# Fitting a helical minibinder to a C-type lysozyme inhibitor

Let's begin with the surface our binder covers: a patch of strands and loops on a C-type lysozyme inhibitor domain-containing protein from Pasteurellaceae. It offers tyrosine, valine and isoleucine side chains to pack against, along with acidic residues, asparagines and a lysine for polar interactions. Across it lies a 90-residue minibinder, making contact through three helices.

Here is the target, which may be one domain of the full protein: MKIQTALFSMIGLLATISAHATIMQQSSENEITKVVYACKDKNTLDVIFVNTDKDSYAIINQVDEMIPMKNVKSASGAVYKPINPNYDYELATKGNTATLLANDKPIIEECTLE

And here is the starting binder: SMSEPALKKWLRKLVGKLKDELENSKDPVRILLIVHTIIATIRNNPGYYEEELKEFEKLDQEYFDAKTEEEREAVRKKLEKAADDLESLL

Computed backbone of the complex, before any changes:
């Protein structure tokens, strides 16, 4: 009976160690992820997200061109603008949702993952 | 800011994409994105094609606001003319 009481105390200690290991693992790698959003009116939006230690980028394919975009400061979610100023786009993301704007108008909207 | 030859080359490519879309798939999302790219290109290189810019800006808003296929077709005809007019200067 007394040995089983000691096992409960050790289980709590192990949970703490697991949380620290998870945090350390996420900080060590750059990431490249392709996603496909399902959007309003049967539209789709393909995005490659590139996250580095220093910066975040998105790459979209529009007008038959691969368009690199850089994360910009935003109050909510992640917002990206084209590196090339000859594109007047904005990619606004939040959680599993996205909107593509052009000329400040939502053009591909109600985009969700899966 | 692009050089004038580079600007013309890029605009010829964009006008070609627009005319192809207008004749073939007529996808309103693709048309709007091509038109917005023409507009942004001209705005970012001031001193060129200012009259053509005004027409594309007007037609962009008309196409975005169109609610029926009849309205969209009417704007597409104007976009074809605007594309031809710009192309003649390139």
């Amino acid at each position: 009976m007394k040995i089983q009481t000691a096992l409960f105390s050790m289980i709590g200690l192990l949970a703490t160690i697991s949380a620290h290991a998870t945090i350390m693992q996420q900080s060590s790698e750059n990431e490249i992820t392709k996603v496909v959003y399902a959007c309003k009116d049967k539209n789709t939006l393909d995005v490659i997200f590139v996250n580095t230690d220093k910066d975040s980028y998105a790459i979209i394919n529009q007008v038959d061109e691969m368009i690199p975009m850089k994360n910009v400061k935003s109050a909510s979610g992640a917002v990206y603008k084209p590196i090339n100023p000859n594109y007047d786009y904005e990619l606004a993301t939040k959680g599993n949702t996205a909107t593509l704007l052009a000329n400040d108008k939502p053009i591909i909207e109600e985009c969700t993952l899966e | 800011s692009m050089s004038e030859p580079a600007l013309k080359k890029w605009l010829r490519k964009l006008v070609g994409k627009l005319k192809d879309e207008l004749e073939n798939s007529k996808d309103p999302v693709r048309i709007l994105l091509i038109v917005h790219t023409i507009i942004a290109t001209i705005r970012n290189n001031p001193g060129y094609y200012e009259e053509e810019l005004k027409e594309f800006e007007k037609l962009d808003q008309e196409y975005f606001d169109a609610k029926t296929e009849e309205e969209r077709e009417a704007v597409r005809k104007k976009l074809e003319k605007a594309a031809d007019d710009l192309e003649s200067l390139l």

All the structures and binding effects we discuss are predicted by computation, not measured in a laboratory. Each trial makes a substitution in the best binder so far, which we call the reference, and is judged against it.

## Trial 1: Q61->R

We start on helix 3, where the binder's Q61 hydrogen-bonds to target K105. With arginine here, the design is predicted to bind more weakly. Its placement on the target is too uncertain for us to read contacts, though repulsion between arginine and lysine is a plausible cause. The starting design remains the reference.

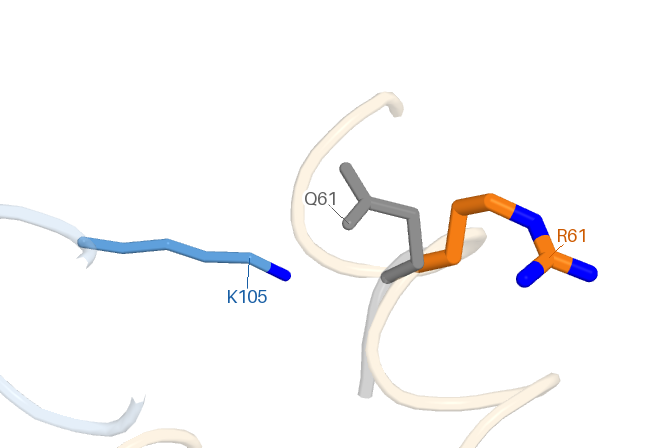
Q61->R beside target K105, with the old side chain in gray, the new one in orange and the target residue in blue. Only one of the repeated predictions is pictured each time, with dashes for its possible hydrogen bonds; a bond that most other predictions lack is treated as absent in the text.

## Trial 2: F64->Y

One turn along, F64 rests against target K105 and I107. Tyrosine adds a hydroxyl to that ring, and computed binding goes up sharply. Y64 keeps the packing and hydrogen-bonds to the backbone of target P106, which probably explains the gain. Elsewhere, the backbone of binder L33 gains a hydrogen bond to target Y89, while binder D60 loses one to target N103. This becomes our reference.

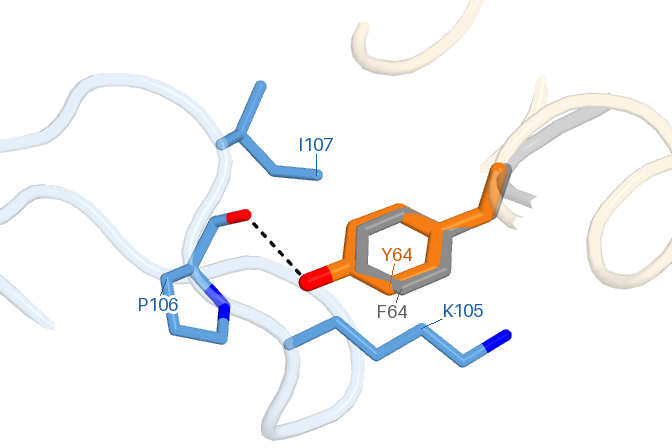
F64->Y with target K105, P106 and I107.

## Trial 3: R30->S

On helix 2, R30 pairs with target D64 in the starting design but has no stable partner in the reference. We shorten it to serine, and the binder is predicted to bind much more weakly. Serine finds no lasting contact either, so the contacts don't explain the drop. We keep arginine.

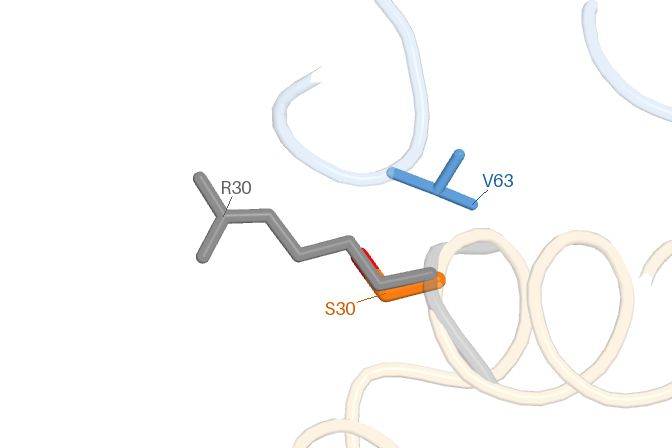
R30->S near target V63.

## Trial 4: T37->F

Midway along helix 2, T37 lies against target Y87 and hydrogen-bonds to target Y89. What does phenylalanine do here? Computed binding goes down. The ring still meets Y87, but the hydrogen bond is gone, and binder W10 loses contact with target E65. A small, polar side chain seems to fit better, and threonine stays.

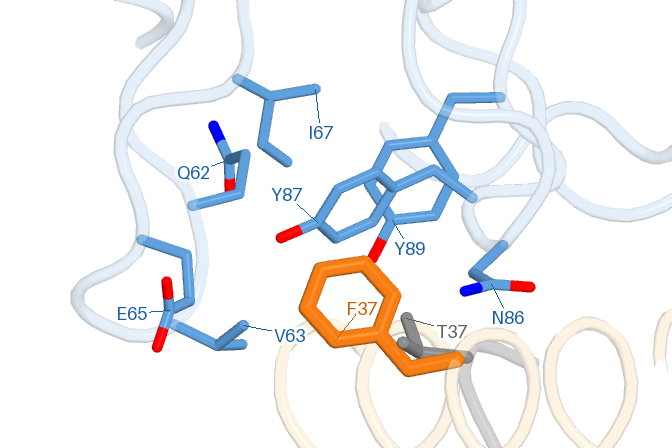
T37->F among target residues including E65, Y87 and Y89.

## Trial 5: W10->H

Over on helix 1, W10 leans on target E65 and Y87. We swap it for histidine, and computed binding falls steeply. H10 holds neither partner, and among other shifts, binder A40 loses target D88. Histidine is probably too short to reach across the gap, so the reference is unchanged.

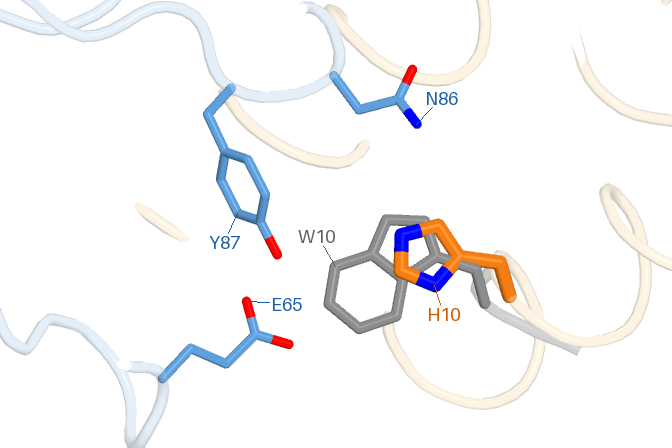
W10->H facing target E65, N86 and Y87.

## Trial 6: L33->A

The side chain of L33, on helix 2, nestles among target Q62, Y89 and I107. Trimmed to alanine, it gives a binder predicted to bind more weakly. Only its backbone hydrogen bond to Y89 survives, and binder Y64 also loses I107. We have likely left a hollow in the nonpolar packing. Leucine stays.

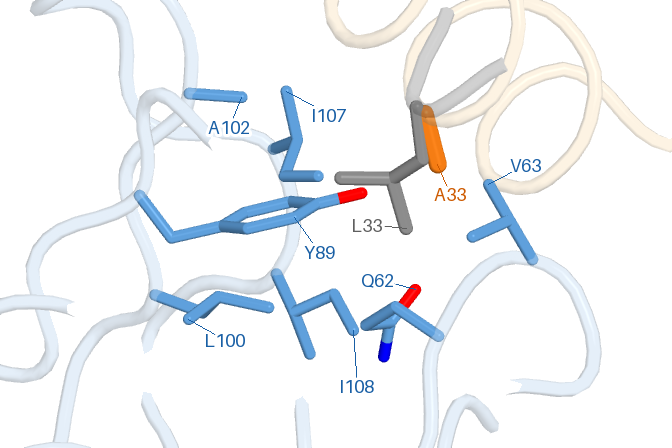
L33->A amid target residues including Q62, V63, Y89 and I107.

## Trial 7: W10->R

We return to W10, lying against target E65 and Y87, and try arginine. This design is predicted to bind more tightly and becomes the reference. R10 forms a salt bridge with E65 and a hydrogen bond with Y87, suggesting that it combines the reach histidine lacks with a complementary charge.

There are trades elsewhere. Binder K13 gives up E65, and binder L33 and T37 lose their hydrogen bonds to target Y89. Meanwhile, binder D60 regains target N103, and packing extends at target V63 and P106.

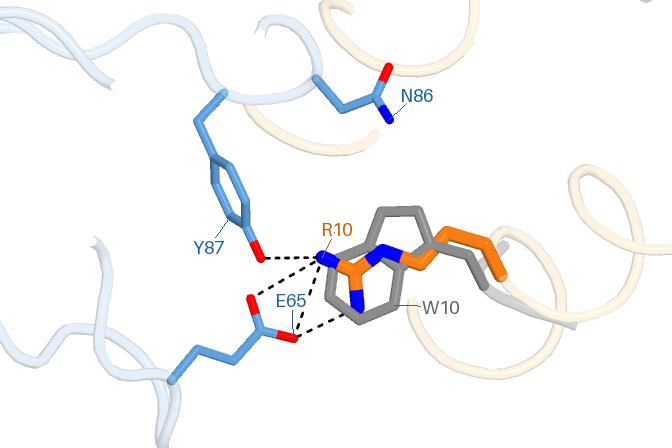
W10->R facing target E65, N86 and Y87.

## Trial 8: K17->Q

Further along helix 1, K17 hydrogen-bonds to the backbone of target V63 and forms a salt bridge with target E65. With glutamine in its place, computed binding goes down a long way. Q17 only grazes target V63 and D64, probably because it is shorter and uncharged. Binder K13 picks up E65 again, evidently without making up the loss. We keep K17.

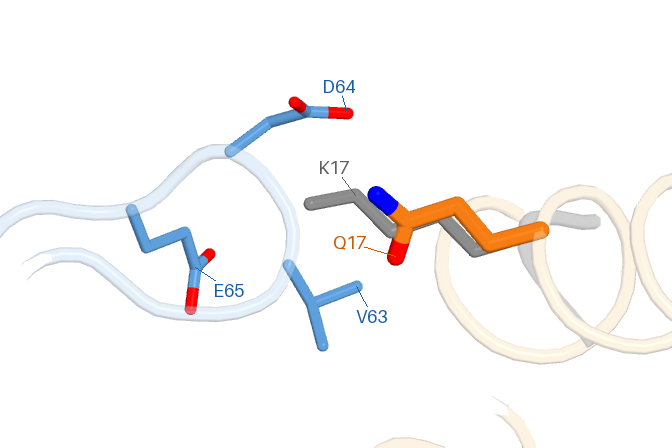
K17->Q alongside target V63, D64 and E65.

## Trial 9: D60->E

On helix 3, D60 has a hydrogen bond to target N103 and a salt bridge to target K105. Glutamate keeps the charge and adds one methylene. The result is predicted to bind more weakly, so we set it aside. E60 merely brushes N103, the binder shifts, and helix 1 loses polar links to target V63, E65 and Y87. Charge alone seems insufficient without the matching length.

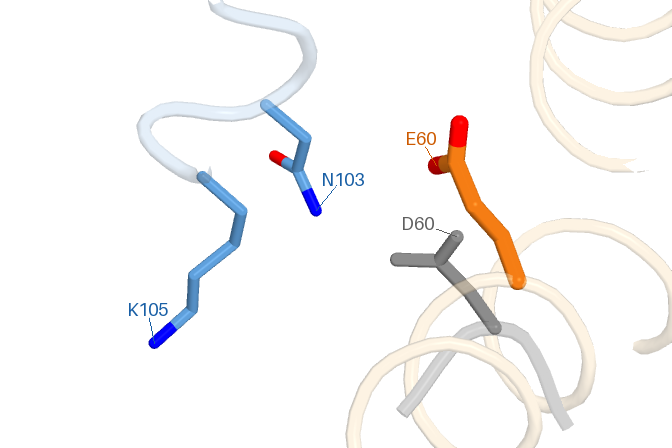
D60->E next to target N103 and K105.

## Trial 10: D60->M

Now we replace the same aspartate, the partner of target N103 and K105, with flexible, nonpolar methionine. Computed binding goes down. M60 hardly reaches N103, the salt bridge is gone, and the binder again shifts on the target. Both longer replacements point to a need for aspartate's short reach, and D60 stays.

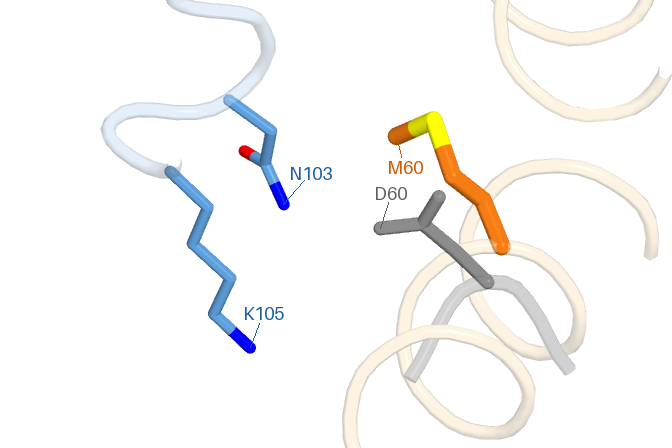
D60->M next to target N103 and K105.

## Trial 11: N45->T

In the binder's loop after helix 2, N45 hydrogen-bonds to target N86. We put in threonine, another polar residue, and the design is predicted to bind far more weakly. T45 makes no persistent contact, presumably because its hydroxyl sits closer to the backbone than asparagine's amide does. We retain asparagine.

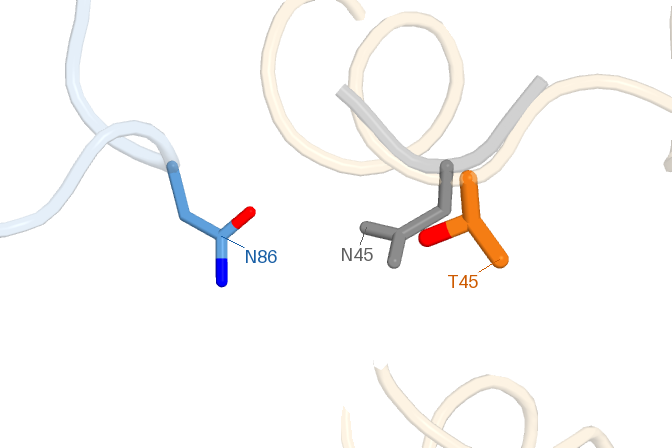
N45->T near target N86.

## Trial 12: V29->N

Near the start of helix 2, V29 touches target I107 and I108. When it becomes asparagine, computed binding drops. N29 still meets I107 and even hydrogen-bonds to its backbone, but it loses I108, and binder H36 loses a hydrogen bond to target A102. The new bond probably cannot repay the cost of putting an amide on a greasy patch. Valine stays.

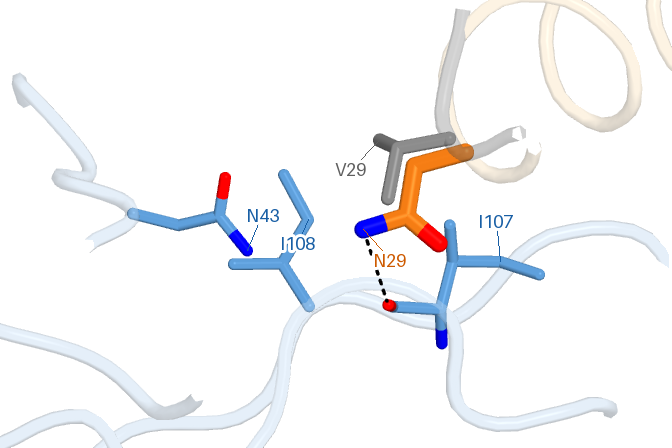
V29->N with target N43, I107 and I108.

## Trial 13: A40->M

Later in helix 2, A40 sits against target Y87 and D88. Enlarging it to methionine leaves computed binding about the same. M40 adds contact with target Y89, but binder R10 loses Y87, and binder K17 trades target V63 and E65 for D64. The gains and losses may cancel, and the reference keeps alanine.

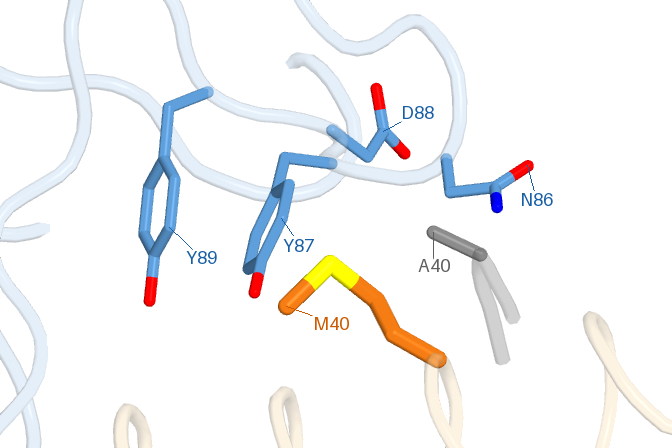
A40->M beside target N86, Y87, D88 and Y89.

## Trial 14: L33->T

In the current reference, L33 contacts target Q62, V63, Y89 and I107. Threonine offers a shorter, branched side chain with a hydroxyl. This binder is predicted to bind more weakly. T33 keeps V63 and Y89 but misses Q62 and I107, and binder K17 and H36 lose contacts too. As with alanine, the likely problem is too little nonpolar bulk, so we keep leucine.

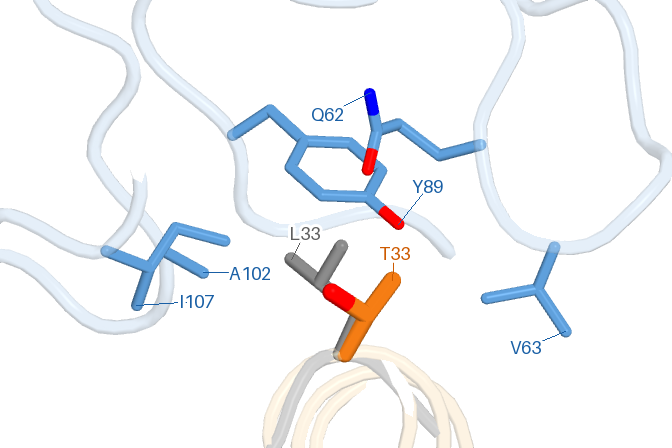
L33->T amid target Q62, V63, Y89, A102 and I107.

## Trial 15: H36->S

H36, on helix 2, presses against target A102, N103 and I107 and hydrogen-bonds to the backbone of A102. We change it to serine, and the design is predicted to bind much more tightly. It becomes the reference.

S36 itself touches only A102, so look further along the helix. Binder T37 recovers its hydrogen bond to target Y89, binder A40 meets target N86, and binder T41 hydrogen-bonds to the N86 backbone. Removing the bulky ring may let the helix settle more snugly.

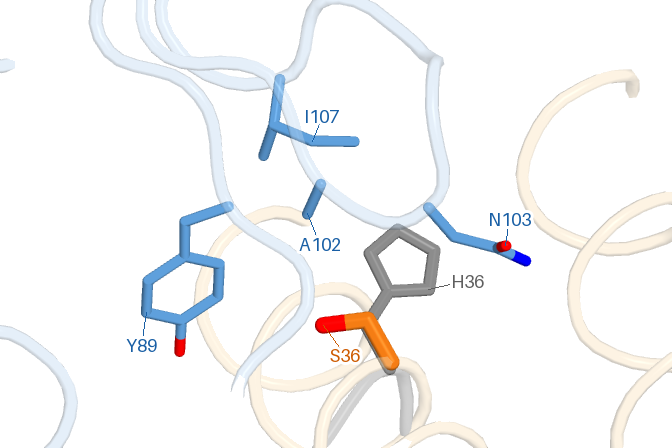
H36->S with target Y89, A102, N103 and I107.

## Trial 16: I34->V

Also on helix 2, I34 rests on target V63. Valine is one carbon smaller, and with it computed binding is essentially unchanged. V34 makes the same contact, so the extra carbon appears to contribute little. The reference keeps isoleucine.

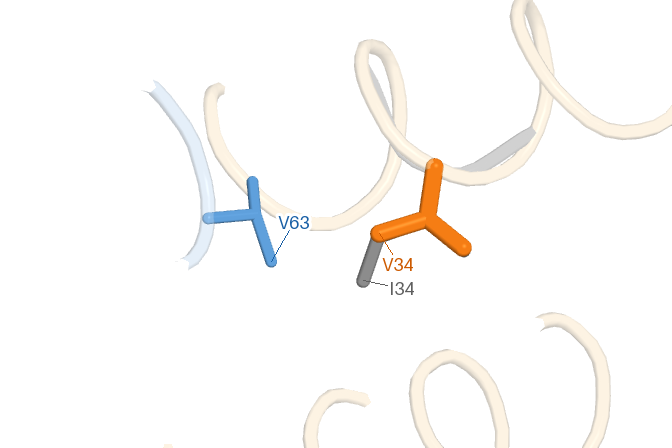
I34->V beside target V63.

## Trial 17: M2->L

In the binder's N-terminal loop, M2 just skims target N86. Substituting leucine makes no real difference to predicted binding. L2 has the same faint contact, suggesting that this position is too peripheral for the swap to matter. Methionine stays.

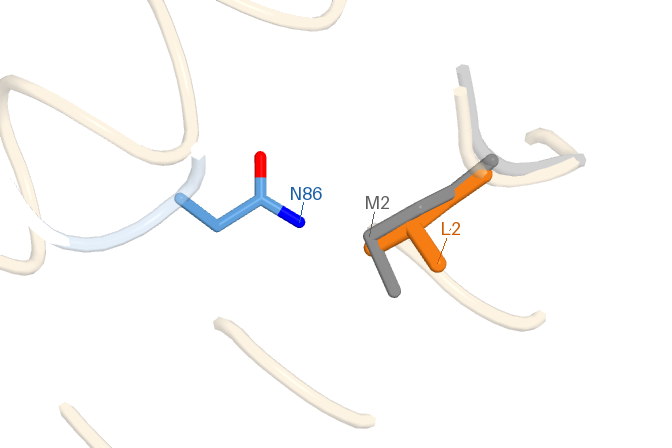
M2->L near target N86.

## Trial 18: V29->I

Back at V29, which lies on target I107 and I108, we add a carbon with isoleucine. Computed binding holds about level. I29 touches the same pair, so this patch seems to accept either branched hydrophobic residue more readily than asparagine. We keep valine.

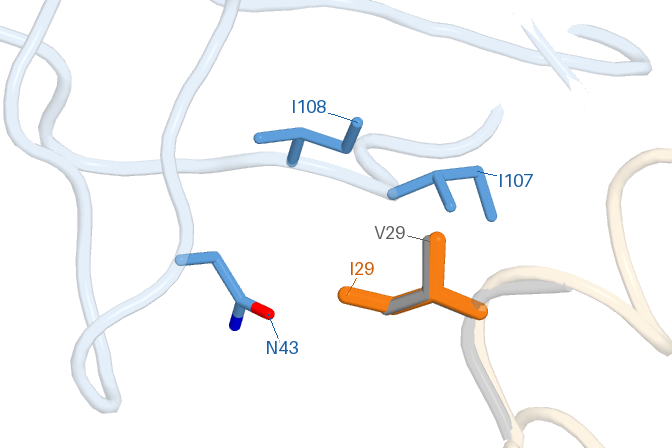
V29->I with target N43, I107 and I108.

## What this target wants from a binder

Our best design carries W10->R + H36->S + F64->Y. It is predicted to bind far more tightly than the starting binder, with a confidently modelled interface.

Its sequence is: SMSEPALKKRLRKLVGKLKDELENSKDPVRILLIVSTIIATIRNNPGYYEEELKEFEKLDQEYYDAKTEEEREAVRKKLEKAADDLESLL

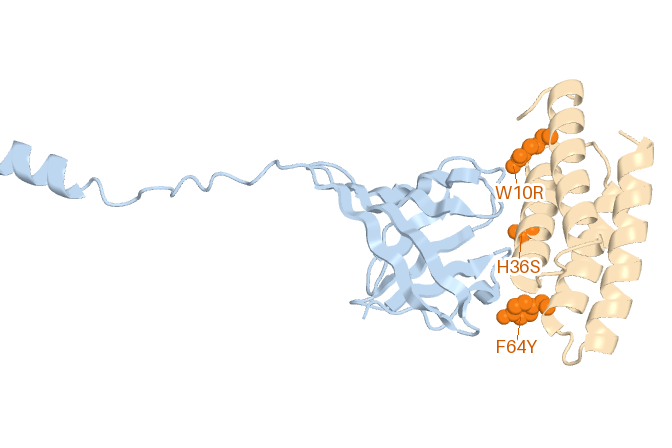
The whole final complex, with the target in pale blue, the binder in pale orange and the side chains from W10->R + H36->S + F64->Y as orange spheres.

So what should we take away? Along the binder's helix 2, the predictions favor a nonpolar core: valine or isoleucine at 29 for target I107 and I108, either one at 34 for target V63, and leucine at 33 to span target Q62, V63, Y89 and I107. Next to that core they favor small side chains, with serine at 36 and a threonine at 37 that can hydrogen-bond to Y89. Extra bulk at 40 brings no computed benefit.

Around this helix, the predictions favor polar groups of suitable length. Binder R10 and K17 bring long, positive side chains to target E65, and binder N45 offers an amide to target N86. On helix 3, a short aspartate at 60 suits target N103 and K105, while tyrosine at 64 both packs and reaches the backbone of target P106. Arginine is also strongly preferred to serine at 30. It contacts target V63 and D64 in the final model, though its own trial leaves the preference unexplained.

The predictions argue against shrinking binder position 33, putting an amide at 29 or a large ring at 37, lengthening 60, or placing arginine at 61 beside the target's lysine. Some of the steepest computed losses come with shorter side chains at 10, 17 and 45 that no longer reach their partners. And as position 36 suggests, judge a side chain by the whole interface, because one that touches less may let its neighbors fit better.